# Substitutions in a nanobody designed against a HicB family antitoxin

The starting design was a nanobody (VHH) modelled against a HicB family antitoxin, or possibly one domain of it, from a type II toxin-antitoxin system of Acidobacteriota.

Target sequence: MKFEGRVWKERGTRHWLVEVPILDVMTQGSTKADAFRMIADAIEELVGRKGFKVSVYPRGDGSFTVGSDRESEWIALMLRRQREAHHLTLAEVARRLGQKSPNAYARYEQGRSRPTVAKLEELLKAIDPGLEPVLKIA

Starting nanobody: QVQLVESGGGLVQAGGSLRLSCVVSGSVSDSDNMGWYRQAPGKQRELVAAIFSDGETYYVDSVKGRFTISKDNAKKTVYLQMNSLKPEDTADYFCNLFSFARYGARVWGQGTQVTVSS

Predicted complex (target, then binder):
Amino acid sequence: MKFEGRVWKERGTRHWLVEVPILDVMTQGSTKADAFRMIADAIEELVGRKGFKVSVYPRGDGSFTVGSDRESEWIALMLRRQREAHHLTLAEVARRLGQKSPNAYARYEQGRSRPTVAKLEELLKAIDPGLEPVLKIA
Amino acid sequence: QVQLVESGGGLVQAGGSLRLSCVVSGSVSDSDNMGWYRQAPGKQRELVAAIFSDGETYYVDSVKGRFTISKDNAKKTVYLQMNSLKPEDTADYFCNLFSFARYGARVWGQGTQVTVSS
Repeated sequence: MKFEGRVWKERGTRHWLVEVPILDVMTQGSTKADAFRMIADAIEELVGRKGFKVSVYPRGDGSFTVGSDRESEWIALMLRRQREAHHLTLAEVARRLGQKSPNAYARYEQGRSRPTVAKLEELLKAIDPGLEPVLKIA
Repeated sequence: QVQLVESGGGLVQAGGSLRLSCVVSGSVSDSDNMGWYRQAPGKQRELVAAIFSDGETYYVDSVKGRFTISKDNAKKTVYLQMNSLKPEDTADYFCNLFSFARYGARVWGQGTQVTVSS
């Protein structure tokens, strides 16, 4: 599973801007290559686990994708960032899911449970009820 | 830990002006870059303007020539001067650190609402 990002710079400026919107992460670099390194480093720091690596796949049109081979932690990061961007606690998400305890939801953000596609949609809609997930095959 | 408090929003007629303020508190360096963002109903939050530690600025095309970002390091305050306002500028406006990885997850304040009537 990979997430989309964009990288851009205005003509005549020094800073390359880079973001991965689903992870609510943005940074900058002095070159395009530096911006890619900076966004990977920022995501790795958000995860904070030894040996977790982020790969960047440029497309040449100001877009790129990011991925990790540690899928459970990768999905966990995305869920956490989405919940935090919506100013929700673990308990609030668990309540929206009809769960008696926040522990069942919390396992997904800890990378201890891998959601099915149907479960992932349910979790994302609990965070943002207006969200319409779409599948894109690159 | 960083806290951000936005203010200065309100209702204004098209063609009018507003000045937004963002007071930053906590452990923030003069080398930190700052951004103003906006989110209209049903849309994703977008970067509107940024000010970098070297003094360079960035503006999204839709606000160039109308909006000016500035900062006062002594007051730990970032400003967004908004002139020639249009109804499409209607949104909640937020400030935040631009490159925030060393402070952990990005923390959003409550924002300040700007409504531009035609």

Every structure and every verdict on binding here came from computation, not from experiment. Residues are numbered sequentially along each chain, without an antibody numbering scheme.

The nanobody lay across the target's strands and an adjoining loop. In CDR2, Asp54 and Glu56 formed salt bridges with the loop's Arg14, Phe52 rested against target His15, Leu17 and Gln28, and Tyr58 covered target Trp8, Glu10 and Leu17. In CDR3, Phe98 lay on target Leu17, Met26 and Gln28, while Arg106 paired with target Asp24. The framework also took part, with Leu47 against target Met26, Lys64 paired with target Glu10, and Trp108 hydrogen-bonded to target Asp24.

## Tyr59Asn

Tyr59, in the nanobody's CDR2, only grazed target Glu10. Replacing its ring with the short amide of asparagine was predicted to be harmful, and the starting design remained the running best.

Asn59 had no lasting contact with the target. So small a loss hardly explains the result, although the ring may have helped to support CDR2 itself.

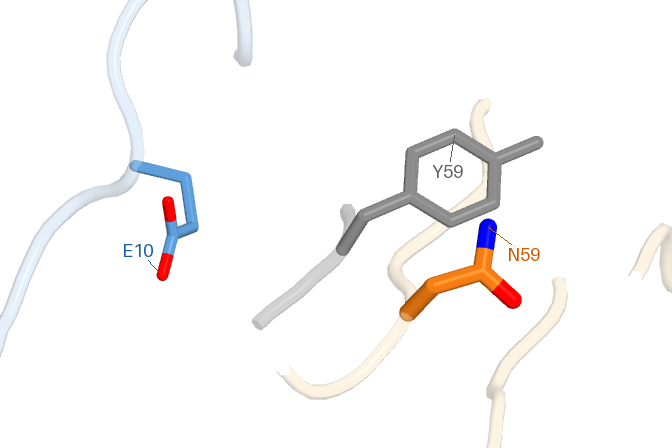
Tyr59Asn is shown near target Glu10, with the old side chain in gray, the new one in orange and the target in blue. Here and below, any dashes link polar atoms that lie close in one sampled model; only those that persist from model to model count as bonds in the text.

## Glu56Tyr + Phe100Tyr

Binder Glu56 lay along target Thr13, Arg14 and His15, holding Arg14 by a salt bridge and a hydrogen bond to its backbone. Binder Phe100 touched target Val25. With tyrosine at both positions, the mutant was predicted to bind far worse and was dropped.

It could not be placed reliably on the target. Losing the carboxylate beside the arginine is a plausible cause, but its effect cannot be separated from that of the added hydroxyl at position 100.

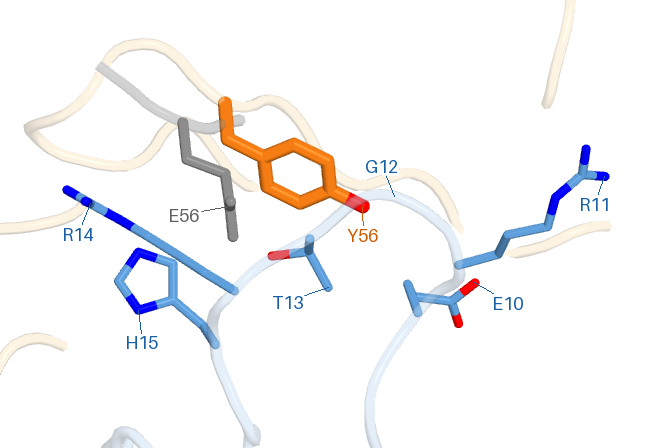
Glu56Tyr is shown beside the target loop from Glu10 to His15.

## Asn33Tyr

Asn33 of CDR1 made only a glancing contact with target Gln28. The predicted effect of a tyrosine here was strongly negative, so asparagine was retained.

No dependable arrangement of the complex emerged. The large ring may have lacked room near target Gln28, where binder Phe52 and Phe98 already converged.

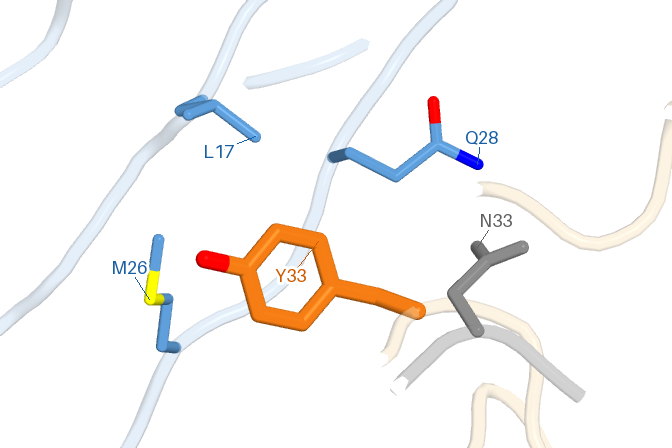
Asn33Tyr appears with target Leu17, Met26 and Gln28.

## Tyr59Trp + Arg106Ile

This mutant enlarged binder Tyr59, at the fringe of target Glu10, and put isoleucine in place of Arg106, the salt-bridge partner of target Asp24. The pair was expected to hurt badly and was not carried forward.

The binding mode became uncertain. A β-branched hydrocarbon may have suited the acidic site poorly, or the indole may have disturbed CDR2. Neither substitution was tested alone.

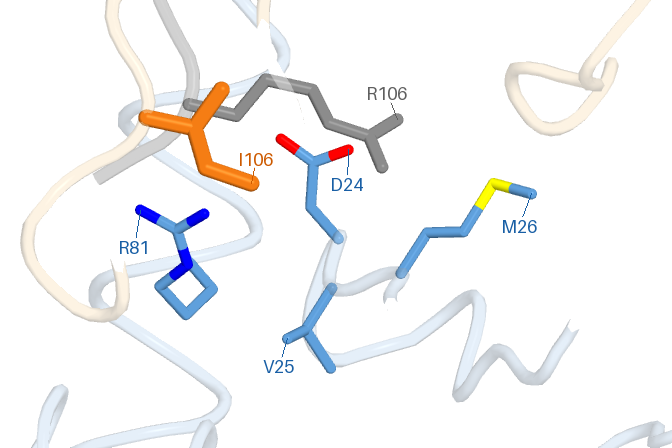
Arg106Ile is shown with target Asp24, Val25, Met26 and Arg81.

## Phe98Glu + Ala105Ser

Binder Phe98 covered target Leu17, Met26 and Gln28, whereas Ala105 merely brushed target Arg81 and Glu84. Changing them to glutamate and serine was predicted to destabilize the complex severely, and both were discarded.

The new contacts could not be assigned. Burying a carboxylate against leucine and methionine would strip it of water with little compensation, which makes Glu98 the likelier cause, though Ser105 may have contributed.

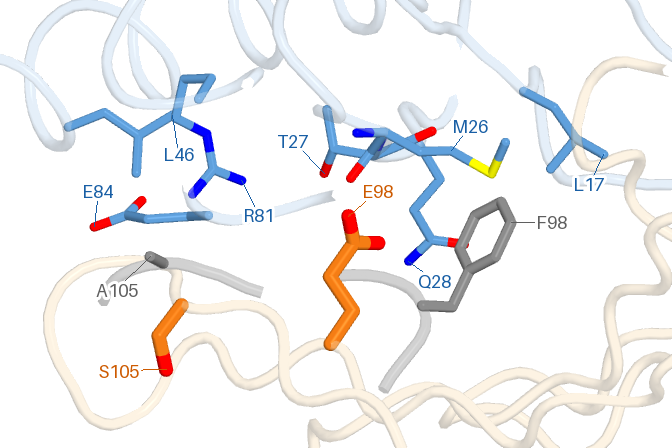
Phe98Glu + Ala105Ser is laid onto the earlier design's pose, among target residues including Leu17, Met26, Gln28, Arg81 and Glu84.

## Phe52His

The ring of binder Phe52 spanned His15 in the target's loop and Leu17 and Gln28 in its strands. Histidine at this position was predicted to be very harmful, leaving the running best unchanged.

The mutant had no well-defined position on the target. Imidazole is smaller and more polar than a phenyl ring, so the site probably depended on nonpolar surface more than on aromaticity as such.

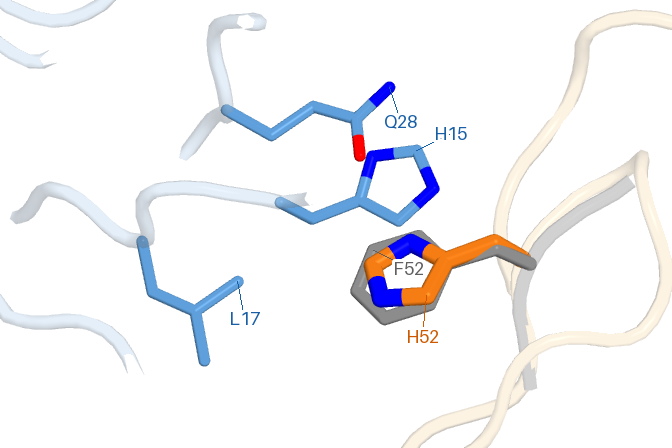
Phe52His is superimposed on the earlier design's pose, with target His15, Leu17 and Gln28.

## Glu56Tyr + Ala101Gly

Tyrosine again replaced binder Glu56, the partner of target Arg14, this time with glycine replacing Ala101, which rested on the target's helical Ala42. The predicted effect was large and negative, and neither substitution was kept.

No reliable geometry was obtained. Glycine removes a methyl group and could have loosened CDR3. The similar fate of both Glu56Tyr mutants suggests that the target loop preferred an acid, although each carried a second change.

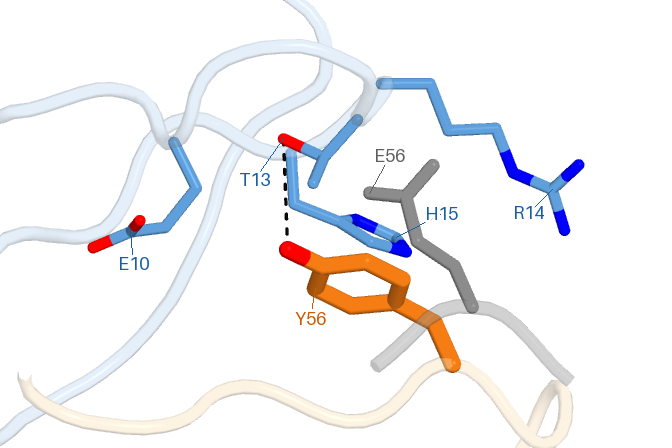
Glu56Tyr is drawn with target Glu10, Thr13, Arg14 and His15.

## Phe98Tyr

This substitution added a single hydroxyl to the binder ring lying on target Leu17, Met26 and Gln28. The mutant was predicted to bind much worse than the running best and was set aside.

Its placement was too uncertain for contacts to be read. A hydroxyl at the tip of the ring may have clashed, or been buried out of reach of a hydrogen-bond partner.

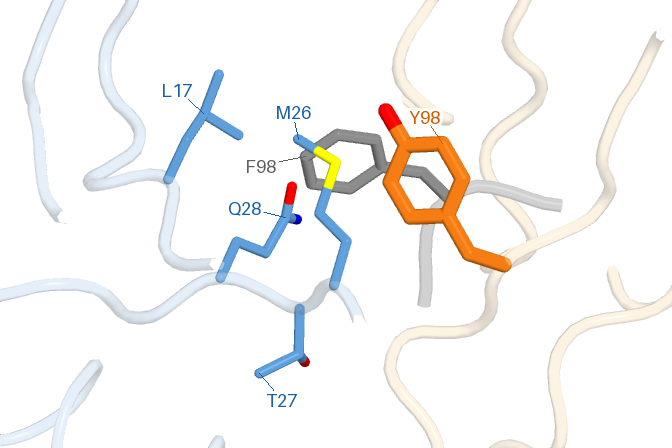
Phe98Tyr is shown against target Leu17, Met26, Thr27 and Gln28.

## Phe98Gln

Glutamine, neutral and flexible, next replaced the same binder ring over target Leu17, Met26 and Gln28. It was expected to hurt greatly, and the starting design stayed in place.

The model settled on no trustworthy complex. Because glutamine carries no charge, the result suggests that losing the broad nonpolar face was costly in itself.

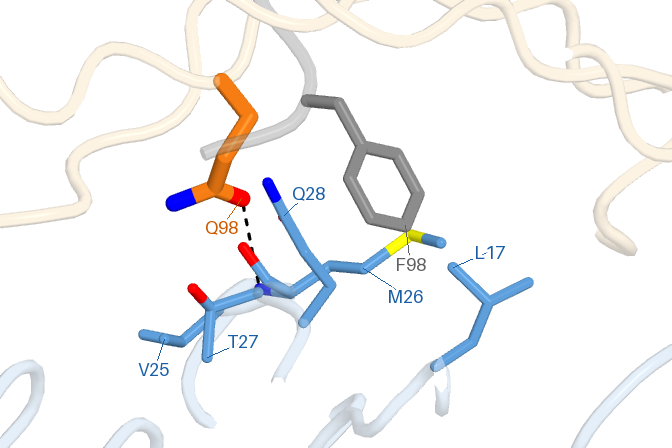
Phe98Gln appears with target Leu17, Val25, Met26, Thr27 and Gln28.

## Tyr103His

Tyr103 in CDR3 had no persistent contact with the target. Its replacement by histidine was predicted to be helpful, and this mutant became the running best.

His103 had no lasting contact either, but binder Asn33 gained a hydrogen bond to target Gln28. Direct contacts at position 103 do not explain the improvement, which may have come through the conformation of CDR3.

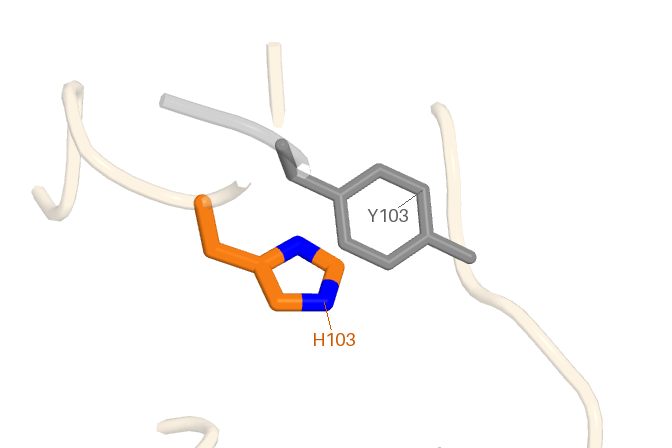
Tyr103His is shown with no target residue near enough to be drawn.

## Arg102Thr

In the design now carrying His103, binder Arg102 just reached target Glu45. Threonine in its place was predicted to destabilize the complex and was not adopted.

Thr102 skimmed target Leu46, and the nanobody shifted. Its His103 met target Glu45 and Leu46, and its Gly104 formed a backbone hydrogen bond with target Met26. Meanwhile, binder Leu47 left target Met26, binder Phe98 left target Leu17, and binder Lys64 lost its salt bridge to target Glu10. Those losses apparently outweighed the gains.

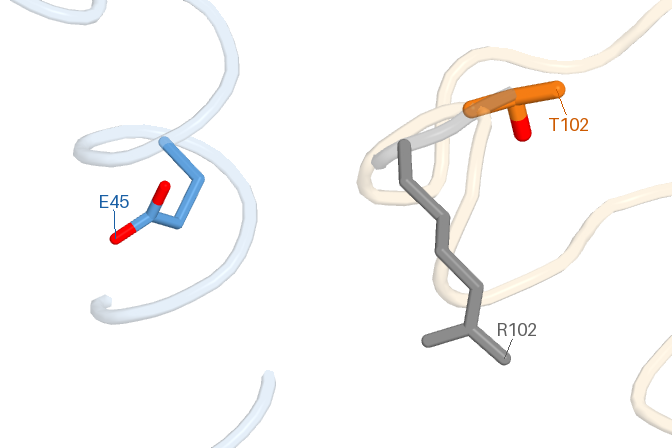
Arg102Thr is shown near target Glu45.

## Phe98Trp

In the running best, binder Phe98 lay against target Leu17 and Met26. Enlarging it to tryptophan was predicted to stabilize the complex greatly, and Trp98 joined His103 in the new running best.

The indole rested on target Met26 and hydrogen-bonded to target Gln28. The nanobody moved, bringing its His103 against target Glu45 and Leu46 and pairing its Gly104 backbone with that of target Met26. It gave up the contacts of its Asn33, Leu47 and Ala101 that had held target Gln28, Met26 and Ala42, respectively.

Tryptophan probably suited the site because it kept a broad nonpolar face while offering a ring NH to the target's glutamine. Glutamate and glutamine lack that face, and tyrosine carries its polar group in a different place.

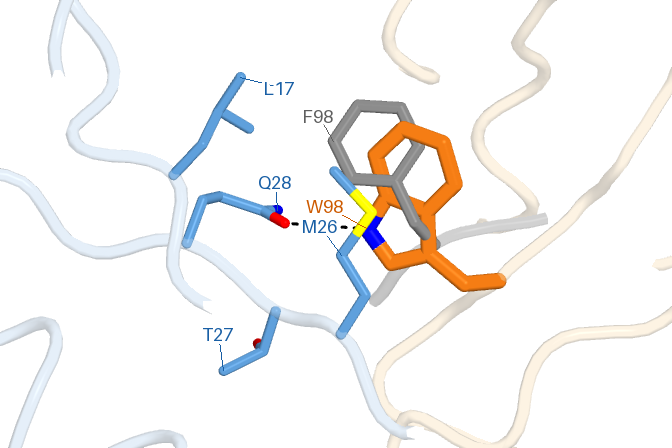
Phe98Trp is drawn with target Leu17, Met26, Thr27 and Gln28.

## Arg102Ser

With Trp98 in place, binder Arg102 only brushed target Leu46. Shortening it to serine had a negative predicted effect, so arginine stayed.

Ser102 made the same faint contact, and the interface offered no clear explanation. As with threonine, an indirect effect on CDR3 is possible.

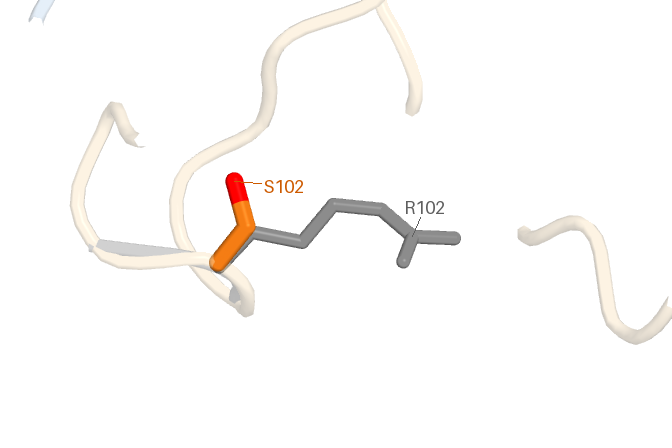
Arg102Ser is shown without target residues, none being close enough to draw.

## Asn33Arg

Binder Asn33, once more in only marginal contact with target Gln28, was changed to arginine. The substitution was predicted to be very harmful and was not retained.

Arg33 formed a salt bridge with target Glu10 and lay against target Leu17, but the nanobody was displaced. Its Phe52 left target Gln28 and picked up Glu10 and Thr13, and its Glu56 gained a hydrogen bond to target His15. Binder Tyr58 lost both its hydrogen bond to target Trp8 and its contact with Leu17. The new ion pair seems to have come at the expense of well-seated aromatic rings. Together with Asn33Tyr, this suggests little tolerance for bulk at position 33.

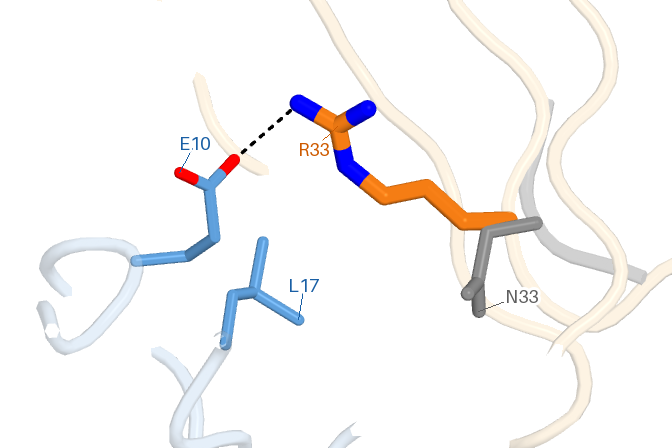
Asn33Arg is shown with target Glu10 and Leu17, the old binder laid onto the new pose.

## Glu56Asp + Arg106Gln

Binder Glu56 lay against target Arg14 and formed a salt bridge with it. Binder Arg106 made salt bridges to target Glu19 and Asp24, shared a backbone hydrogen bond with Asp24, and touched Met26. With aspartate and glutamine in their places, the mutant was predicted to bind better and became the running best.

Asp56 kept the salt bridge, fitted against target Thr13, Arg14 and His15, and hydrogen-bonded to Thr13 and the Arg14 backbone. Gln106 lost the salt bridges but retained the backbone bond, lying along target Asp24, Val25 and Met26. Elsewhere, binder Thr57 gained a backbone hydrogen bond to target Thr13 and binder Tyr37 met target Met26, while binder Trp108 lost its packing against Asp24.

The shorter acid may have drawn CDR2 closer to the target loop, but neither substitution can be credited alone. In this pairing, the positive charge at position 106 was evidently dispensable.

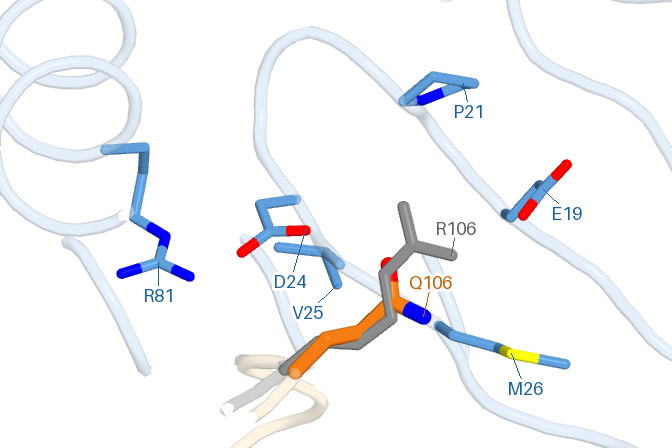
Arg106Gln appears with target Glu19, Pro21, Asp24, Val25, Met26 and Arg81.

## Phe100Ser + Arg102Thr

By this stage, binder Phe100 only grazed target Met38, as Arg102 did target Leu46. Replacing them with serine and threonine was predicted to be harmless but of no clear benefit, and the running best stood.

Ser100 had no stable contact, and Thr102 remained at the edge of target Leu46. Both positions appeared peripheral. Since Arg102Thr alone had been expected to hurt in an earlier design, its effect probably depended on Ser100 or on the intervening substitutions.

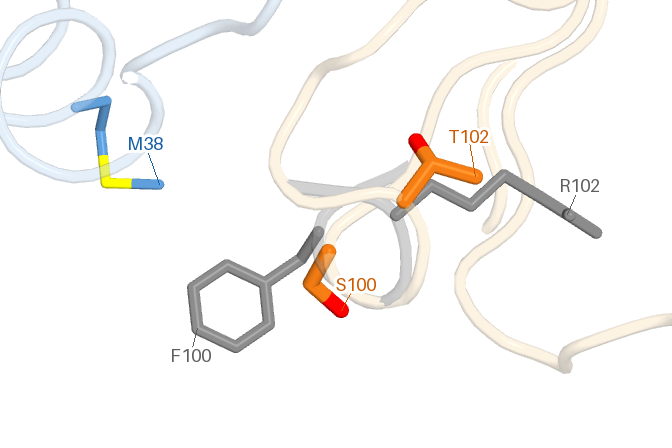
Phe100Ser + Arg102Thr is shown with target Met38.

## The final design

The best design overall carried Glu56Asp + Phe98Trp + Tyr103His + Arg106Gln. It was predicted to bind far better than the starting nanobody, and its interface was modelled with confidence.

Final nanobody: QVQLVESGGGLVQAGGSLRLSCVVSGSVSDSDNMGWYRQAPGKQRELVAAIFSDGDTYYVDSVKGRFTISKDNAKKTVYLQMNSLKPEDTADYFCNLWSFARHGAQVWGQGTQVTVSS

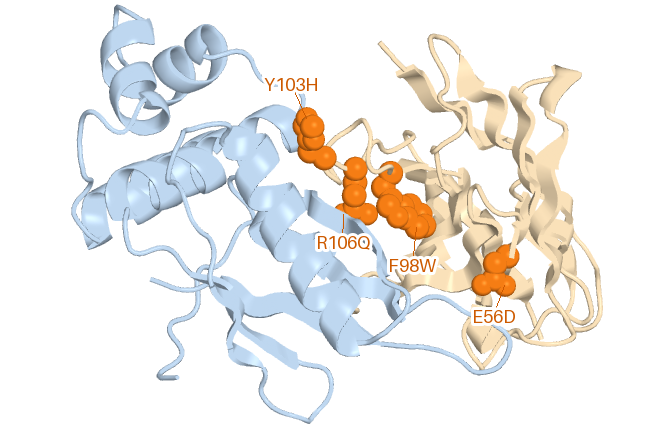
The whole final complex is shown with the target in pale blue, the binder in pale orange and the side chains that differ from the start as orange spheres.

## What this target wants from a binder

Over the target's strands, the predictions favored large aromatic side chains: Phe52 on target Leu17 and Gln28, Tyr58 on target Trp8 and Leu17, and Trp98 on target Met26 with a hydrogen bond to Gln28. At the loop around target Arg14, they favored acids, with Asp54 and Asp56 supplying both salt bridges and hydrogen bonds.

Along target Asp24 to Met26, the favored design paired backbone with backbone through Gly104 and a neutral Gln106, while its His103 lay against the target's helical Glu45 and Leu46. Framework residues met the surrounding acids: Tyr37 bonded to target Glu19, Arg45 and Trp108 to target Asp24, and Lys64 to target Glu10.

The predictions argued against bulky residues at binder position 33, histidine at 52, asparagine at 59, tyrosine or glutamine at 98, and shortening Arg102 on its own. Tyrosine at 56, glutamate at 98 and isoleucine at 106 were also suspect, though seen only in double mutants. A new polar contact was not enough by itself, and appeared to be favored when the aromatic rings stayed seated on the target's strands.